The binder covers a surface of a PARP-type domain-containing protein from Hoylesella that includes an N-terminal strand, a neighbouring helix and the C-terminal tail. The structures and binding outcomes here are computational estimates, and none has been measured.

Target: MKAINNKIVRARKPHHCDFCGCKIEKGAMYNLQFNKDGGDVWSNREHLECFELTSIIEFGDYDGITEQLFCEAIQDYIYKNHYDENLDDISDEWQKLNRYEASKRILQELNEAGVKHLKLSI

Starting minibinder: QSELELVVEAIASFWHAVQDGEITDKETIKAKADEIREFWEKYGDELPGEYRIALRIVYNNLEALLNQ

Backbone model:
Amino acid sequence: MKAINNKIVRARKPHHCDFCGCKIEKGAMYNLQFNKDGGDVWSNREHLECFELTSIIEFGDYDGITEQLFCEAIQDYIYKNHYDENLDDISDEWQKLNRYEASKRILQELNEAGVKHLKLSI
Amino acid sequence: QSELELVVEAIASFWHAVQDGEITDKETIKAKADEIREFWEKYGDELPGEYRIALRIVYNNLEALLNQ
Repeated sequence: MKAINNKIVRARKPHHCDFCGCKIEKGAMYNLQFNKDGGDVWSNREHLECFELTSIIEFGDYDGITEQLFCEAIQDYIYKNHYDENLDDISDEWQKLNRYEASKRILQELNEAGVKHLKLSI
Repeated sequence: QSELELVVEAIASFWHAVQDGEITDKETIKAKADEIREFWEKYGDELPGEYRIALRIVYNNLEALLNQ
């Protein structure tokens, strides 16, 4: 699989994010990725936050990032950083979040921690 | 729509032209990346969150192209 290009566009109708699986709301900015593999051409759509996370989080040596790989990486982060010994599970705060909400909060935490591979920080 | 948001829309249009192969000159891309960095430093905190993220994505991708 090879991405032909990426563009930042506004949703004219609801879509689903190909990374987190959650809704991209009408009017939201998202990344539109055009892909080619053999004779096939198709589009992927991702929340801007989810797309940015793919440049920060390691996903291993796979041919493209799938929703499954993305969600596994998100879950791994949460278990490593937000485990609650009293619950023997991730904290209540994180259990309430859908995957997009979790992705946004992870991105914010990494930016606040000064992750150096982000060239512009908040 | 504010003037700052319009600037980010224009920056996104520049990114799309780079992605479409319409802009390939690295000196032109570097100059734009420098303008984006200056804009971010002066006005980044005033932007709504999605515009801030869009600007960061464009900048980081332009810098990645320059470092290849």

The binder lays helix 1 along the target's strand and helix 3 against the target's helix, while helix 2 reaches the tail. All substitutions are in the binder.

Round 1 is p.His16Asn + p.Ala54Ile + p.Asn60Arg. His16 touches target Lys7 and hydrogen-bonds to the Ile8 backbone, Ala54 touches target Ile8, and Asn60 bonds to the target's Lys119 backbone. The variant is predicted to bind better and becomes the current lead. Asn16 keeps the histidine's contacts, Ile54 spans target Ile8, Met29 and Leu48, and Arg60 forms a salt bridge with target Glu52. Binder Glu9 also pairs with target Arg10. Fuller hydrophobic packing and charge pairing plausibly help, though no substitution can be credited alone.

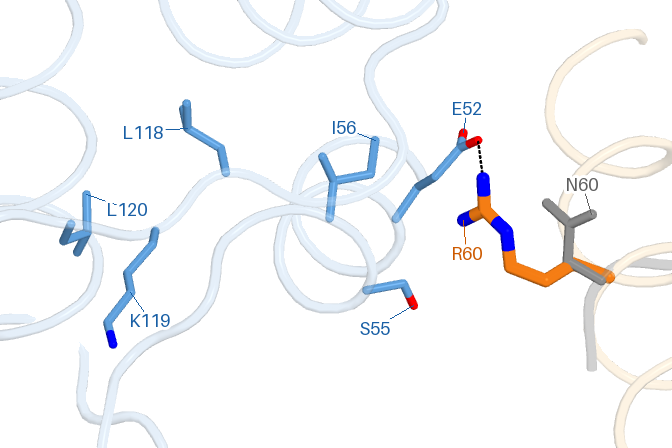
p.Asn60Arg near target Glu52, Ser55 and Lys119, with the old side chain gray, the new one orange and target residues blue. Each close-up shows one of several predicted models, with close polar atoms joined by dashes; a bond that most other predictions lack is treated as absent in the text.

Round 2 is p.Glu9Ser + p.Ile53Leu + p.Val58Ile. Glu9 pairs with target Arg10, Ile53 rests on target Leu48, Glu49 and Glu52, and Val58 grazes target Ile8. The modelled hold is far looser than the current lead's. Ser9 has no lasting contact, Leu53 keeps the same partners, and Ile58 meets target Ile8 while binder Ala12 loses it. Altered packing, the missing salt bridge or both may be responsible.

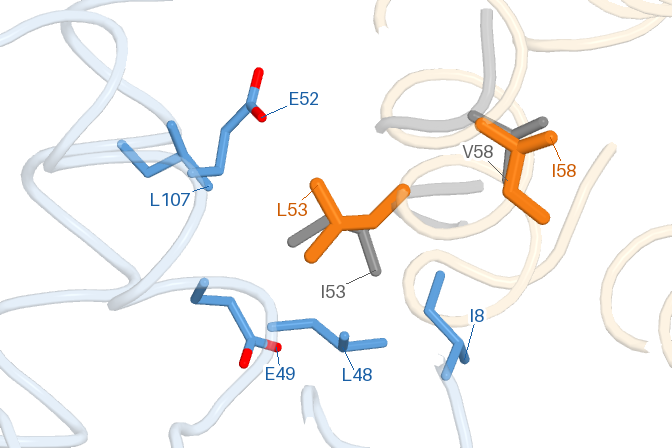
p.Ile53Leu + p.Val58Ile near target Ile8, Leu48, Glu49 and Glu52.

Round 3 is p.Trp40Tyr, in helix 2. Trp40 originally touched the target's tail but has no stable contact in the current lead. For predicted binding the substitution is beneficial, and it is carried forward. Tyr40 makes no stable contact either, but binder Arg56 now touches target Asn111 and Arg60 hydrogen-bonds to it. The effect is probably indirect.

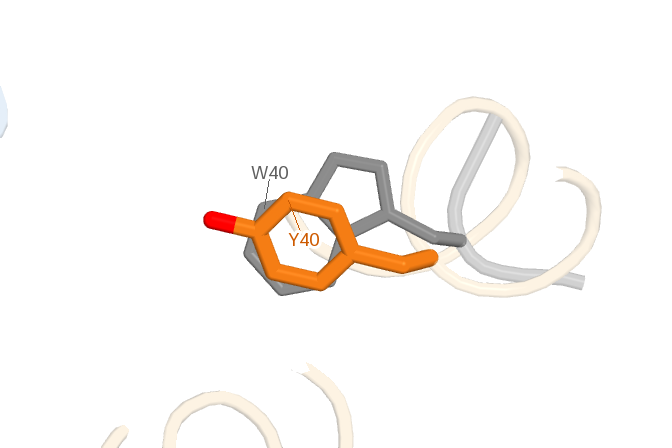
p.Trp40Tyr, with no target residue close enough to draw.

Round 4 is p.Asn16Phe + p.Ile54Phe + p.Ile57Val. Asn16 bonds to the target's strand, Ile54 covers the hydrophobic patch of Ile8, Met29 and Leu48, and Ile57 contacts target Leu48, Phe51 and Glu52. So edited, the binder is expected to bind far less strongly, and no reliable pose emerges. Phenylalanine cannot make Asn16's side-chain hydrogen bond and may crowd position 54, while valine offers less packing surface.

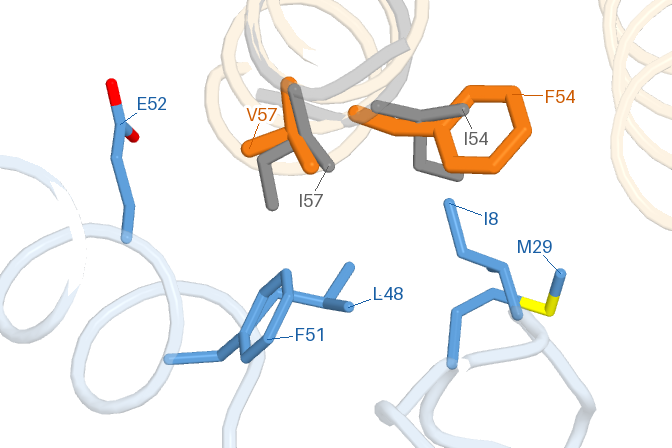
p.Ile54Phe + p.Ile57Val overlaid on the current lead's pose, near target Ile8, Met29, Leu48 and Phe51.

Round 5 is p.Arg56Tyr. Arg56 forms a salt bridge with target Glu52 and touches Asn111. This variant is predicted to bind worse than the current lead. Tyr56 lies against target Glu52, Lys116, Leu118 and Leu120, but the salt bridge goes, as does binder Arg60's bond to target Asn111. Extra packing on the tail apparently cannot replace them.

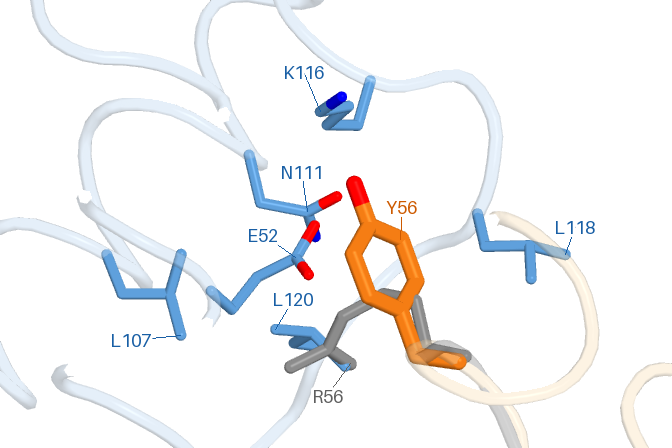
p.Arg56Tyr near target Glu52, Asn111, Lys116, Leu118 and Leu120.

Round 6 is p.Glu9Asp + p.Asn16Asp + p.Ile54Gln. The old residues engage target Arg10, the strand backbone and the hydrophobic patch, respectively. The computed grip is much looser, with no dependable pose. Asp9 has a shorter reach, Asp16 cannot donate a side-chain hydrogen bond, and Gln54 puts an amide on a nonpolar surface. Any of these could contribute.

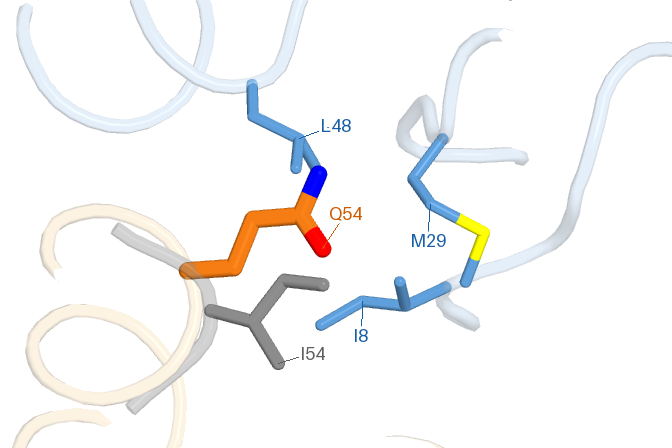
p.Ile54Gln overlaid on the current lead's pose, near target Ile8, Met29 and Leu48.

Round 7 is p.Gln19Arg + p.Arg56Leu + p.Ile57Leu. Gln19 touches target Asn5 and bonds to the Asn6 backbone, Arg56 pairs with target Glu52, and Ile57 sits on the target's helix. The combination is detrimental to predicted binding. The binder shifts: Arg19 bonds to target Asn5 and touches Lys7 and Phe34, Leu56 meets target Leu118, and Leu57 contacts target Ile8 and Phe51. Binder Glu50 also approaches the like-charged target Glu49. Lost polar anchors and this repulsion may outweigh the new contacts.

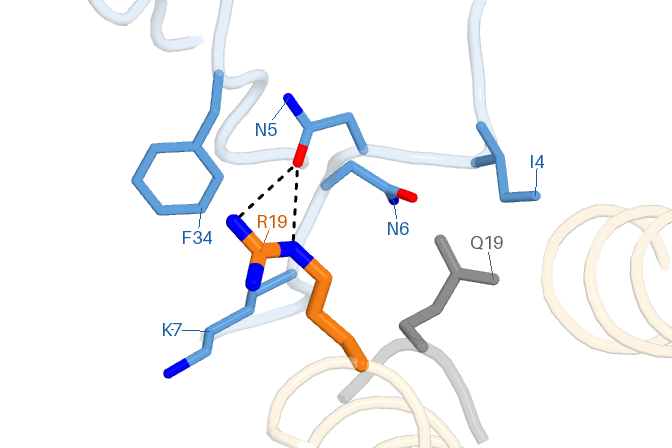
p.Gln19Arg near target Asn5, Asn6, Lys7 and Phe34.

Round 8 is p.Arg56Phe, again replacing an arginine that contacts target Glu52 and Asn111. The prediction is worse binding. Phe56 has the same partners as the tyrosine did, and binder Arg60 trades its bond to target Asn111 for one to Ser55. Both rings fall short, which points to the missing charge rather than tyrosine's hydroxyl.

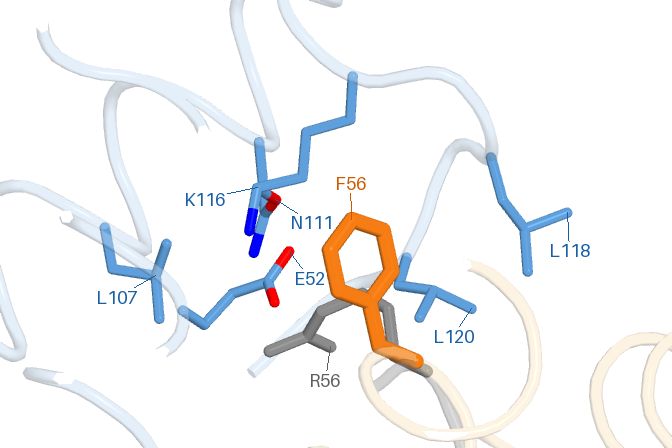
p.Arg56Phe near target Glu52, Asn111, Lys116, Leu118 and Leu120.

Round 9 is p.Trp15Val. Trp15 hydrogen-bonds to the target's Asn6 backbone and leans on Ile8. Afterwards the modelled binder holds on far more loosely. Val15 makes no sustained contact, and binder Ala12 and Gln19 also lose packing on the strand. The indole, offering both a broad face and a hydrogen-bond donor, seems to anchor helix 1.

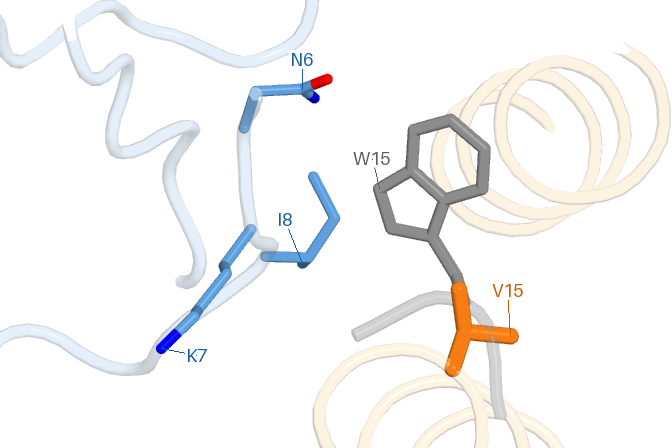
p.Trp15Val near target Asn6, Lys7 and Ile8.

Round 10 is p.Glu9Gln, at the salt bridge with target Arg10. For predicted binding it is about neutral, and the current lead stays. Gln9 only brushes that arginine, but binder Glu5, one turn away, takes over the pairing, which probably compensates.

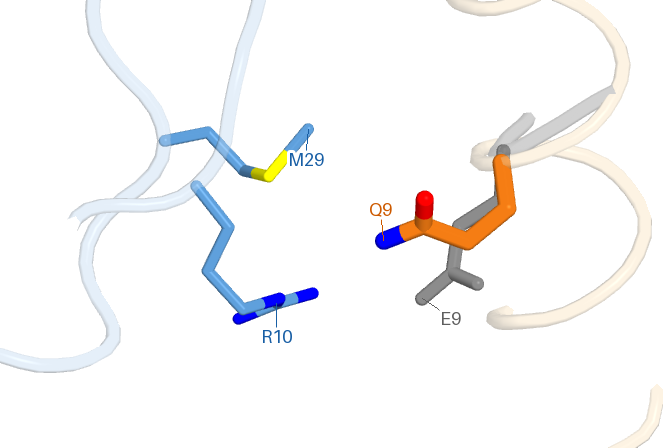
p.Glu9Gln near target Arg10 and Met29.

Round 11 is p.Arg56Leu alone, at the arginine beside target Glu52 and Asn111. The binder is expected to bind less strongly. Leu56 reaches target Leu118 and Leu120, but the salt bridge and binder Arg60's bond to target Asn111 disappear. An aliphatic side chain appears to share the rings' shortcoming.

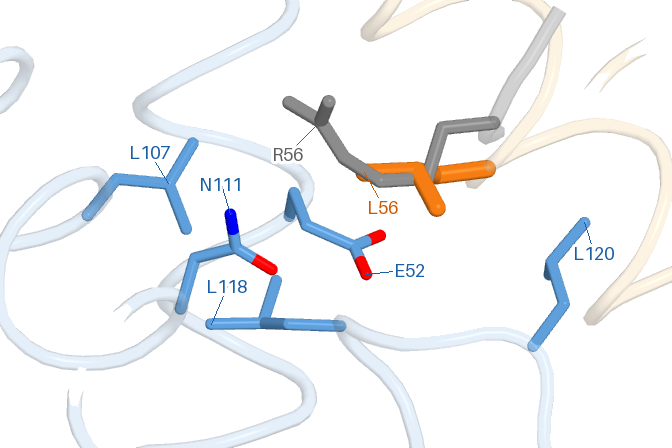
p.Arg56Leu near target Glu52, Asn111, Leu118 and Leu120.

Round 12 is p.Asn61Asp. Asn61 only skims target Phe51. The variant is computed to bind worse. Asp61 makes marginal contact with target Asn6 and Phe51, while binder Arg60 loses its salt bridge to target Glu52, and binder Arg56 its contact with target Asn111. The new acid may disturb the neighbouring arginine.

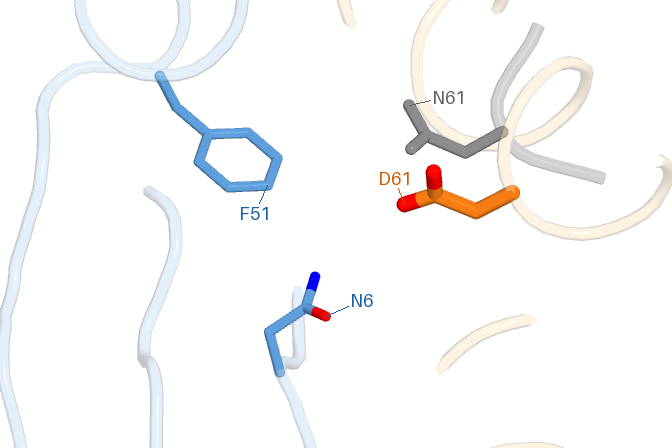
p.Asn61Asp near target Asn6 and Phe51.

Round 13 is p.Glu50Trp. Glu50 lies at the interface's edge, just reaching target Leu48. The predicted hold is looser than the current lead's. Trp50 adds no real packing, and binder Asp20 stops packing against target Lys7. These small changes do not clearly explain the result.

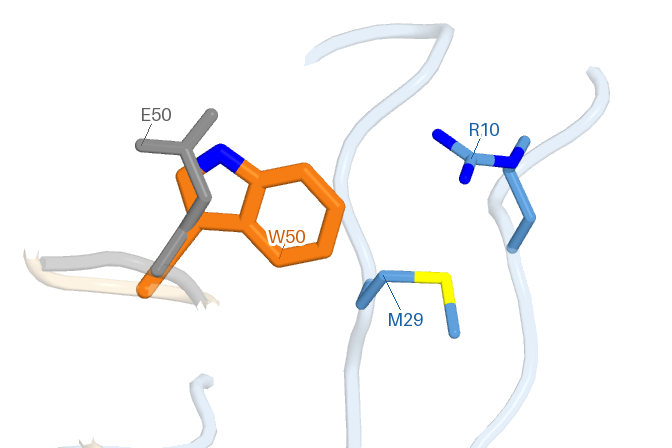
p.Glu50Trp near target Arg10 and Met29.

Round 14 is p.Asn16Phe + p.Gln19Met + p.Ile54Leu. Asn16 and Gln19 bond to the target's backbone at Ile8 and Asn6, and Ile54 covers the hydrophobic patch. The set is strongly detrimental to predicted binding, leaving no trustworthy pose. Removing both amides probably releases the strand, though leucine's different branching may also matter.

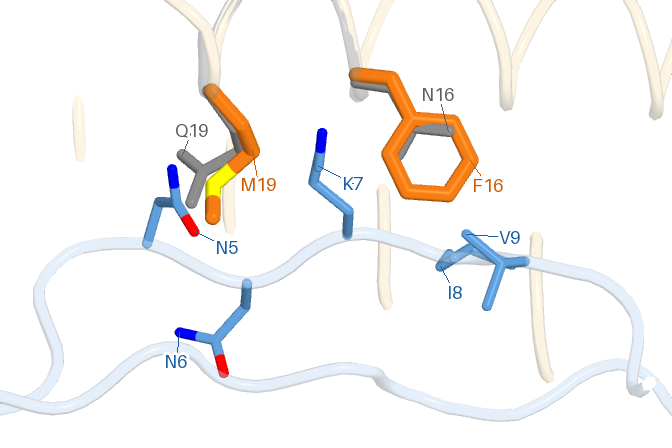
p.Asn16Phe + p.Gln19Met overlaid on the current lead's pose, near target Asn5, Asn6, Lys7 and Ile8.

Round 15 is p.Ile57Tyr. Ile57 nestles against target Leu48, Phe51 and Glu52. With this substitution, weaker binding is expected. Tyr57 contacts target Ile8, Leu48 and Phe51 and hydrogen-bonds to Asn31, but binder Ile54 loses target Ile8. The larger ring may displace its neighbour's packing.

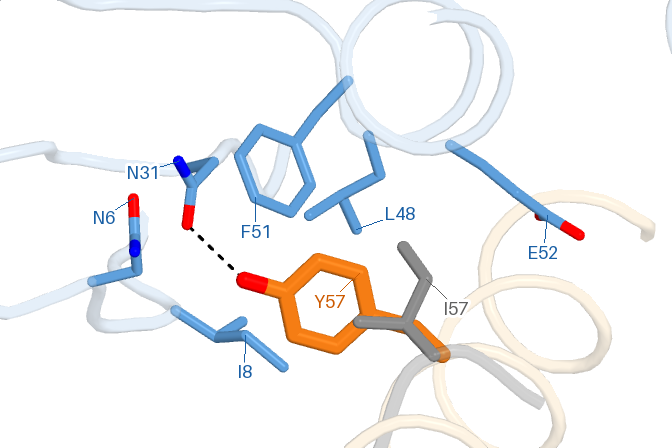
p.Ile57Tyr near target Ile8, Asn31, Leu48 and Phe51.

Round 16 is p.Ala12Asp + p.Ile57Glu + p.Arg60His. Ala12 touches target Ile8, Ile57 rests on the target's helix, and Arg60 links target Glu52 and Asn111. The variant is predicted to bind far worse, and its pose is unresolved. Two acids would face largely nonpolar surface, one also near target Glu52, while histidine lacks arginine's reach and dependable charge. Their separate effects are unknown.

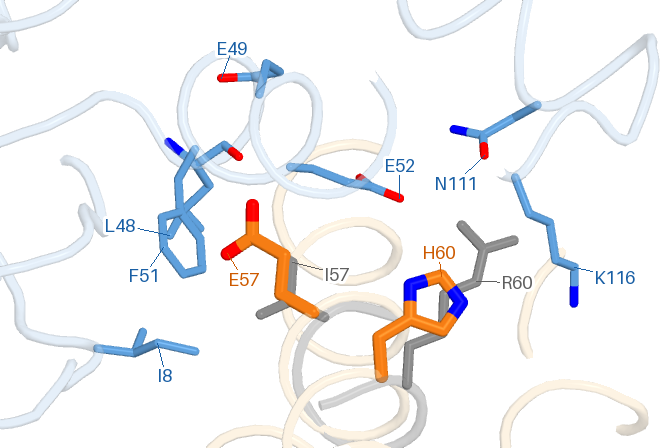
p.Ile57Glu + p.Arg60His overlaid on the current lead's pose, near target Leu48, Phe51, Glu52 and Asn111.

The best design overall carries p.His16Asn + p.Trp40Tyr + p.Ala54Ile + p.Asn60Arg. It is predicted to bind far better than the start, with a confidently modelled interface.

Final minibinder: QSELELVVEAIASFWNAVQDGEITDKETIKAKADEIREFYEKYGDELPGEYRIILRIVYRNLEALLNQ

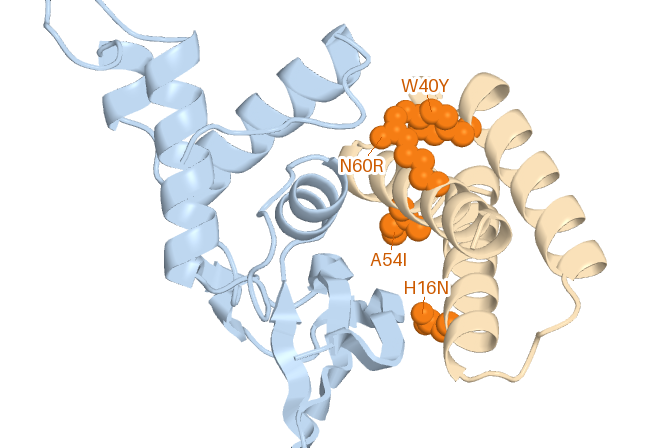
The final complex, with the target pale blue, the binder pale orange and the side chains that differ from the start as orange spheres.

Along the target's strand, the predictions favor binder side chains that hydrogen-bond to the backbone: Trp15, the best supported individually, with Asn16 and Gln19. Beside them, binder Ala12 fits against target Ile8, binder Asp20 pairs with target Lys7, and an acid at binder position 9 or 5 meets target Arg10. Over target Ile8, Met29, Leu48 and Phe51, they favor isoleucines at binder positions 53, 54 and 57, although much of that evidence comes from combined substitutions. At target Glu52 and Asn111 they favor binder Arg56 and Arg60, apparently helped from a distance by tyrosine at 40. They disfavor shrinking Trp15, stripping helix 1 of its amides, putting rings or polar groups on the hydrophobic patch, adding an acid at 61 or tryptophan at 50, and trading Arg56's charge for packing on the target's tail.